The starting design is a 90-residue minibinder with four helices, and it finds no convincing place to sit on its target, Clitocypin-2 from Clitocybe nebularis. All structures and binding effects here are computed, not measured, and may be mistaken.

Target sequence: MASLEDGIYRLRAVTTHNPDPGVGGEYATVEGARRPVKAEPNTPPFFEQQIWQVTRNADGQYTIKYQGLNTPFEYGFSYDELEPNAPVIAGDPKEYILQLVPSTADVYIIRAPIQRIGVDVEVGVQGNTLVYKFFPVDGSGGDRPAWRFTRE

Starting binder: SVSLREVIAILREAAKRAKGGERRNIEWAIDVFEKKGPSDEVAEEFLRLFELDMRALAALQSSPSIETFLAYLEAKGEAYGFATERIVNN

This is the structural model for those sequences.
Amino acid sequence: MASLEDGIYRLRAVTTHNPDPGVGGEYATVEGARRPVKAEPNTPPFFEQQIWQVTRNADGQYTIKYQGLNTPFEYGFSYDELEPNAPVIAGDPKEYILQLVPSTADVYIIRAPIQRIGVDVEVGVQGNTLVYKFFPVDGSGGDRPAWRFTRE
Amino acid sequence: SVSLREVIAILREAAKRAKGGERRNIEWAIDVFEKKGPSDEVAEEFLRLFELDMRALAALQSSPSIETFLAYLEAKGEAYGFATERIVNN
Repeated sequence: MASLEDGIYRLRAVTTHNPDPGVGGEYATVEGARRPVKAEPNTPPFFEQQIWQVTRNADGQYTIKYQGLNTPFEYGFSYDELEPNAPVIAGDPKEYILQLVPSTADVYIIRAPIQRIGVDVEVGVQGNTLVYKFFPVDGSGGDRPAWRFTRE
Repeated sequence: SVSLREVIAILREAAKRAKGGERRNIEWAIDVFEKKGPSDEVAEEFLRLFELDMRALAALQSSPSIETFLAYLEAKGEAYGFATERIVNN
């Protein structure tokens, strides 16, 4: 029953096998409307671009919306088509499943809720861009992209 | 002309009014200025870029749009890119 409280968070890229990699890291960073969400260090100027309102909807899924200083309000994690390595874009918010990584308090896999037999679609990083990664469901025990949600 | 000390004072006042990530950006700049001690000329140029960033933020807040959002992000990138290149890396 690990449901994340609604709130404003910074999202650090980690993995299920290394959920606490220490100092530094890269964070989900808005670059502009309809642009790919980037993975950037938590340094200036990016501090203001790394604040996300995470909200659980009535169906138990989540939206992840950019929540900077009085900025445009309707851009969040989104996609046009879900293909391997397609970018996560800052667009009309889509809903995601947040699955808590066992033995952590604040690390979640961000999963697109597509009904696809045998495949999980999860938000990860390629280069400095957030992308959708496809994994076979039977691949338990493999390292998966994950995100530490730190309350702002 | 404006001195380094005056620029720091202006930034401290701005930080008091700022929130979240914007406050963290300003506090970073203050720390860099105090530790590196750039010339008055360099500090004054940062202040000019910082004031443009703050005007772009005000424009975004009064007229939210794709265009005002991008202008704000560009102005912020210019101010802090200048600080990084001319003060931190120099």

Each round makes swaps in the template, the best binder so far. Swapped positions always belong to the binder.

Round 1 swaps G to N at position 21 (helix 2), Q to K at 61 (helix 3) and L to D at 70 (helix 4). The old residues have no reliable contacts to describe. In this variant, the interaction is predicted to strengthen, and it becomes the template. N21 hydrogen-bonds to target R10 and rests against target F47 and E48, while D70 hydrogen-bonds to the backbone of target A33. K61 finds no lasting partner. The new polar contacts may help seat the binder, but no single swap can take the credit.

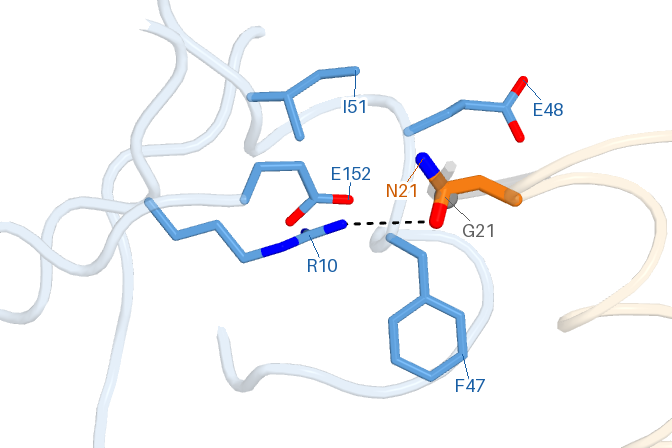
G to N at position 21 near target R10, F47 and E48, with the old side chain gray, the new one orange and target residues blue. Throughout, dashed lines are the polar contacts of just the one model drawn; the discussion ignores those that don't recur across predictions.

Round 2 swaps N to D at position 21, D to L at 70 and K to A at 76. N21 and D70 hold the contacts just described. K76, on helix 4, forms a salt bridge with target E48 and hydrogen bonds to target Q49 and the P45 backbone. The predicted call: no real difference, so the template stays. D21 pairs with target R10 but approaches the like charge of E152, L70 leans on target R35, and A76 only grazes target P45. Gains and losses may cancel.

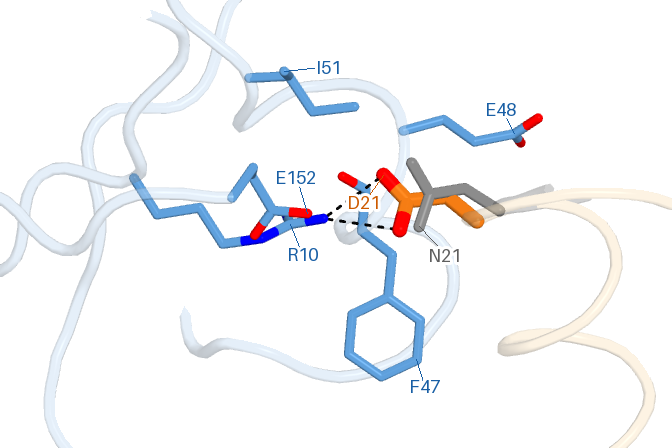
N to D at position 21, with target R10, F47, E48 and E152.

Round 3 swaps D to L at position 70, L to T at 73 and K to R at 76. Between D70 and K76 on helix 4, L73 lies against target E31 and Q49. Predicted affinity: much worsened, with no dependable placement, so the swaps are dropped. Since round 2 tolerates L70 and the loss of K76, suspicion falls on threonine, which is shorter than leucine and less suited to helices. The bulky arginine could also be responsible.

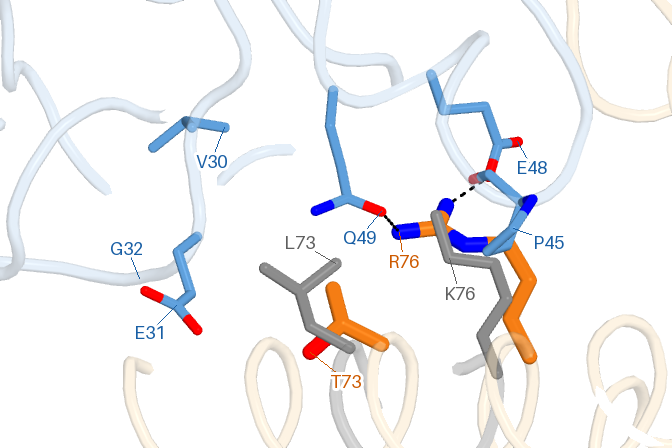
K to R at position 76 and L to T at 73, with target E31, P45, E48 and Q49.

Round 4 swaps D to L at position 70 and K to A at 76, replacing the partners of target A33 and of target P45, E48 and Q49. The expectation is that binding is essentially unchanged, and the template stands. Both new side chains make only glancing contact, but binder N21 gains hydrogen bonds to target E48 and the F47 backbone, which may compensate.

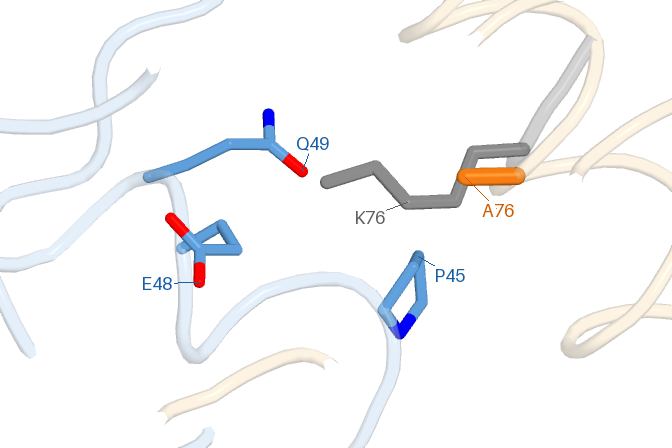
K to A at position 76, with target P45, E48 and Q49.

Round 5 swaps R to E at position 5, D to A at 53 and T to S at 84, on helices 1, 3 and 4. None has a steady target partner. The computed annotation: affinity-neutral, with no swap kept. The replacements also lack partners, which probably explains the indifference.

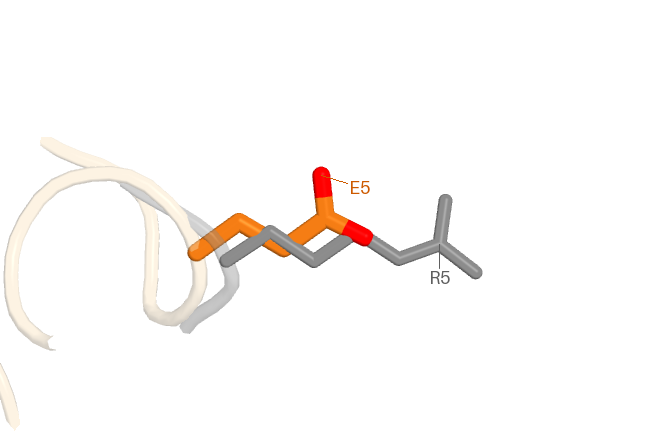
R to E at position 5, with no target residue near enough to draw.

Round 6 swaps N to D at position 21, E to D at 22 and M to Q at 54. N21 bonds to target R10, E22 brushes target E48, and M54 is out of contact. In this variant, the modelled interaction is preserved, and the template remains. D21 again gains a salt bridge to target R10, perhaps offset by repulsion between D21 and target E152 and between D22 and target E48. Q54 stays uninvolved.

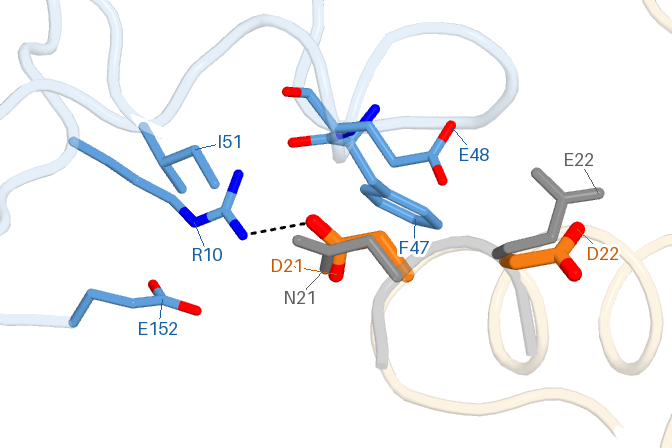
N to D at position 21 and E to D at 22, with target R10, E48 and E152.

Round 7 swaps N to W at position 25, W to K at 28 and F to L at 69. On helix 2, N25 skims target P44, P45, F47 and E48, and W28 covers target P44. On helix 4, F69 nestles against target G32, Y66 and F73. The predicted call: far worse, and the variant is set aside. No credible complex forms. Losing two aromatic rings may remove important packing, or the new tryptophan may crowd the target's proline loop.

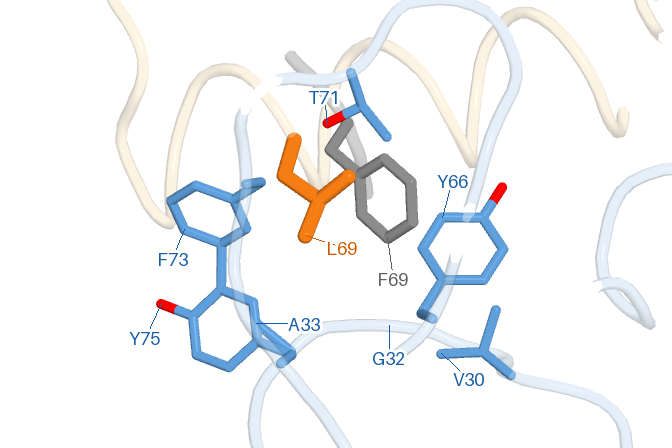
F to L at position 69, with target G32, Y66 and F73.

Round 8 swaps N to G at position 21, I to E at 66 and D to L at 70. I66, on helix 4, touches target A33 and Y75, while the other two bond to target R10 and A33. Predicted affinity: maintained, and the template is unchanged. G21 and L70 hardly engage, and E66 still meets target A33. Binder R24 now reaches target N42 and E152, possibly making up for the lost bonds.

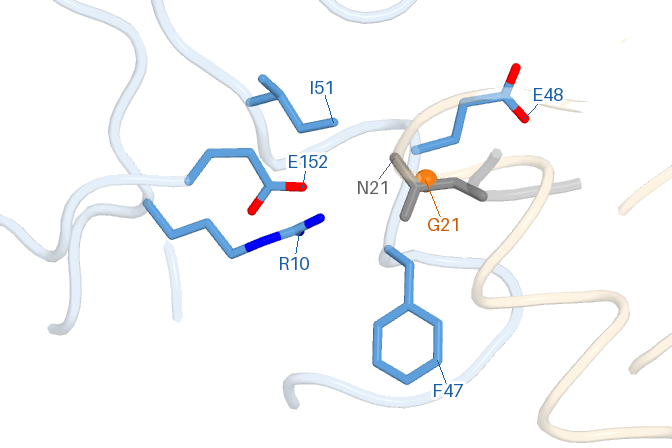
N to G at position 21, with target R10, F47 and E48.

Round 9 swaps E to M at position 22, I to E at 66 and K to E at 76. E22 grazes target E48, K76 pairs with it, and I66 rests on target A33 and Y75. The expectation is that binding stays about level, so nothing carries forward. E66 forms a salt bridge with target R34 and a hydrogen bond to Y75, and M22 settles against target E48. However, E76 puts a negative charge beside that same glutamate, which may erase the gains.

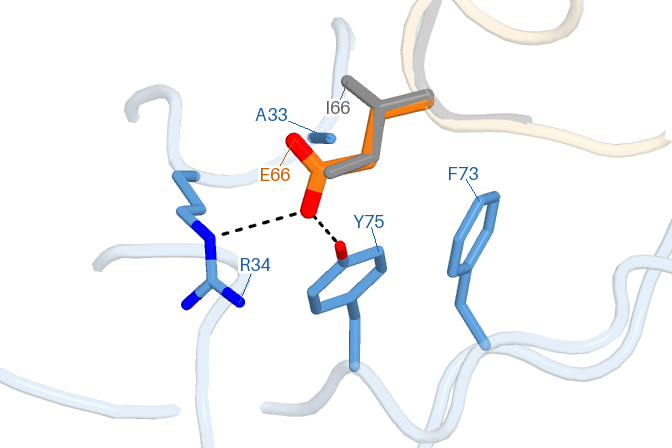
I to E at position 66, with target A33, R34, F73 and Y75.

Round 10 swaps I to E at position 66 and T to Y at 84. I66 contacts target A33 and Y75, whereas T84 has no partner. The computed annotation: strongly affinity-enhancing, and both swaps enter the template. E66 keeps that packing and adds the salt bridge to target R34. Y84 lies against target P44 and hydrogen-bonds to its backbone. Aromatic rings pack well on proline, so helix 4 plausibly gains two widely spaced anchors, though their contributions are not separated.

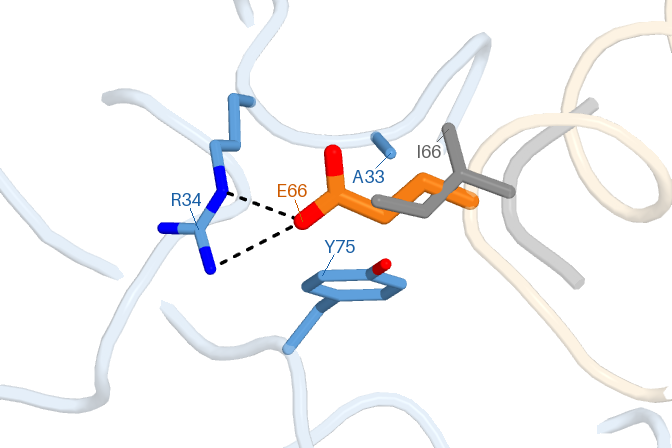
I to E at position 66, with target A33, R34 and Y75.

Round 11 swaps K to Q at position 61, where lysine has no lasting contact. In this variant, the predicted interaction is preserved, and the template keeps K61. Q61 hydrogen-bonds to target N70, but binder N21 loses a bond to target E152. An added hydrogen bond need not bring a net gain.

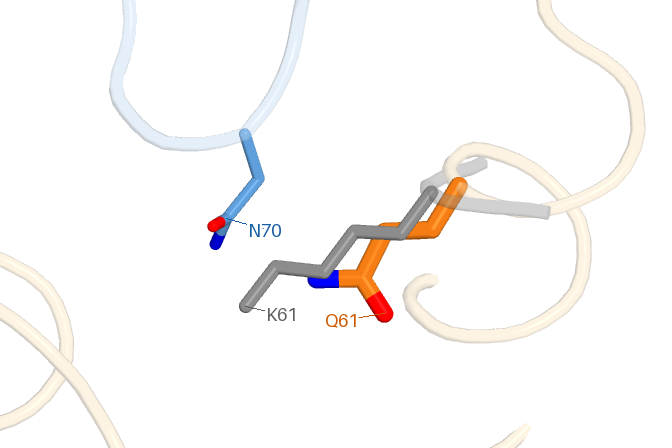
K to Q at position 61, with target N70.

Round 12 swaps E to Y at position 66, D to F at 70 and Y to I at 84. The old residues make polar contacts with target R34, A33 and P44, respectively. The predicted call: far worse, so the template holds. The binder no longer docks convincingly, perhaps because these links along helix 4 vanish together, or because the new rings do not fit.

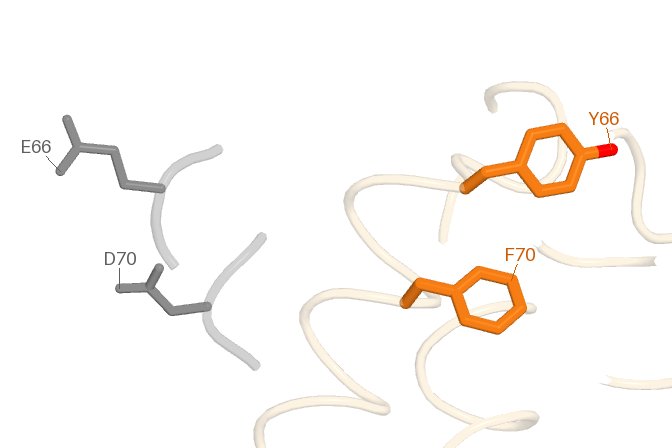
E to Y at position 66 and D to F at 70, with the old binder overlaid on the new pose and no target residue near enough to draw.

Round 13 swaps E to Q at position 22, which only brushes target E48. Predicted affinity: improved, and Q22 joins the template. Its contact remains faint, while binder Y72 regains packing against target E48. Removing a negative charge near that glutamate may help, although the contacts alone do not explain the gain. Round 9 also removes this charge without benefit, but introduces another at position 76.

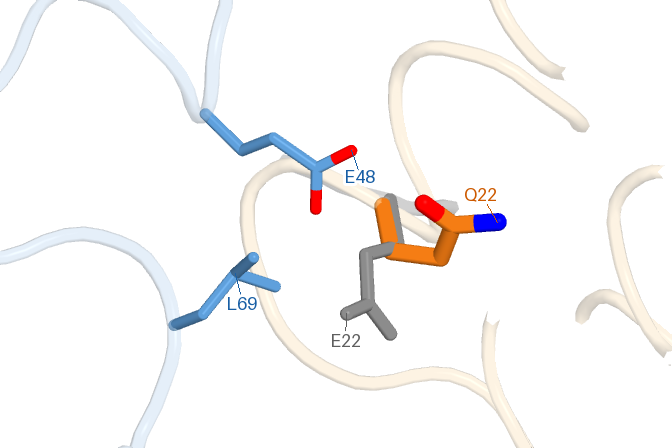
E to Q at position 22, with target E48 and L69.

Round 14 swaps V to P at position 2, in a loop, G to K at 20, on helix 2, and D to L at 70. Only D70 has a steady partner, the backbone of target A33. The expectation is that binding strengthens, and all three swaps are kept. K20 forms a salt bridge with target E152, L70 lies along target R35, and P2 stays uninvolved. The salt bridge is a likely contributor, since earlier variants carrying L70 bring no gain, but it is never tested alone.

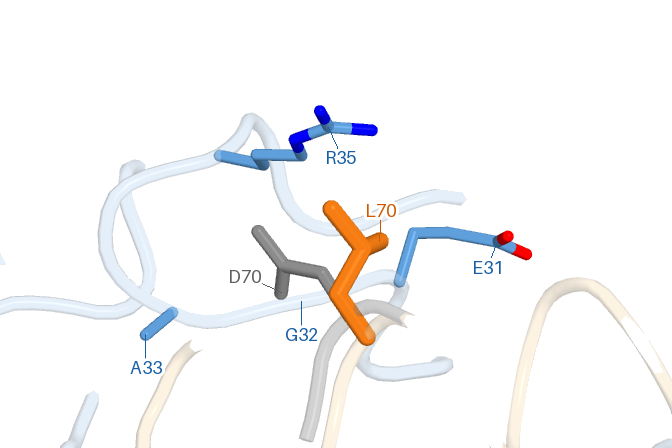
D to L at position 70, with target E31, G32, A33 and R35.

Round 15 swaps W to F at position 28, which covers target P44. The computed annotation: affinity-neutral, so W28 stays. Phenylalanine covers the same proline, suggesting that the smaller ring is enough.

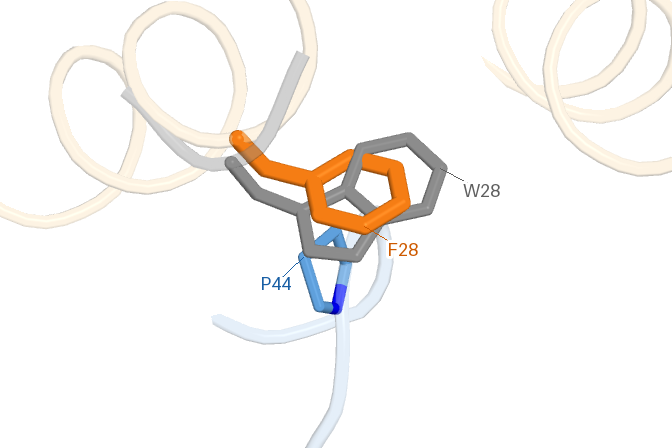
W to F at position 28, with target P44.

Round 16 swaps K to L at position 19, a loop residue that just reaches target N70. In this variant, the modelled interaction is preserved, and K19 remains. Leucine makes no lasting contact, so the position appears peripheral.

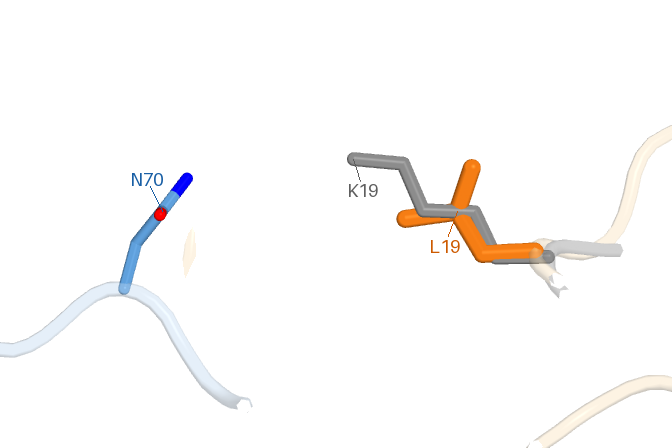
K to L at position 19, with target N70.

The best design overall is the round 14 template, which has a confidently modelled interface and is predicted to bind far better than the start. It carries P2, K20, N21, Q22, K61, E66 and Y84, with position 70 back to its original leucine.

Final binder: SPSLREVIAILREAAKRAKKNQRRNIEWAIDVFEKKGPSDEVAEEFLRLFELDMRALAALKSSPSEETFLAYLEAKGEAYGFAYERIVNN

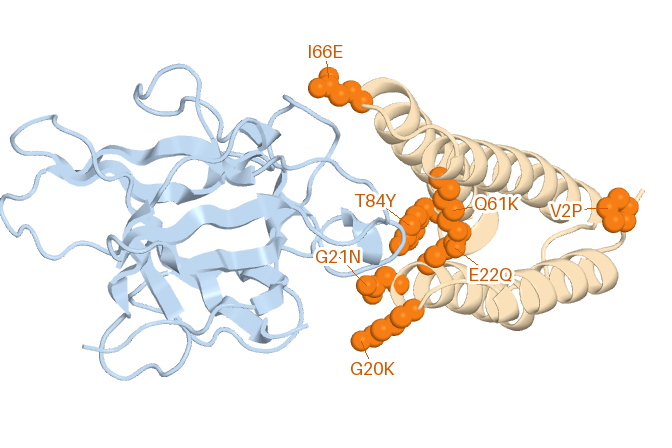
The whole final complex, with the target pale blue, the binder pale orange and side chains that differ from the start as orange spheres.

The predictions favor a binder that lays helix 4 across the target's loops. That helix offers an acid at position 66 for target R34, an aromatic ring at 69 for the patch around target V30, Y66 and F73, and leucine at 73 against target E31 and Q49. Tyrosines at 72, 80 and 84 meet target E48, P45 and P44, respectively. Lysine at 76 complements target E48 but appears replaceable, and position 70 accepts leucine or aspartate.

On helix 2, the favored residues are lysine at 20 for target E152, asparagine at 21 for target R10 and F47, uncharged glutamine at 22, and either tryptophan or phenylalanine at 28 over target P44. Binder L60 and P64 add packing on the target's L69 to P72 stretch. The predictions argue against acids near target E48, and against stripping the aromatic and leucine packing or the polar anchors of helix 4, although those last warnings rest on swaps made in groups.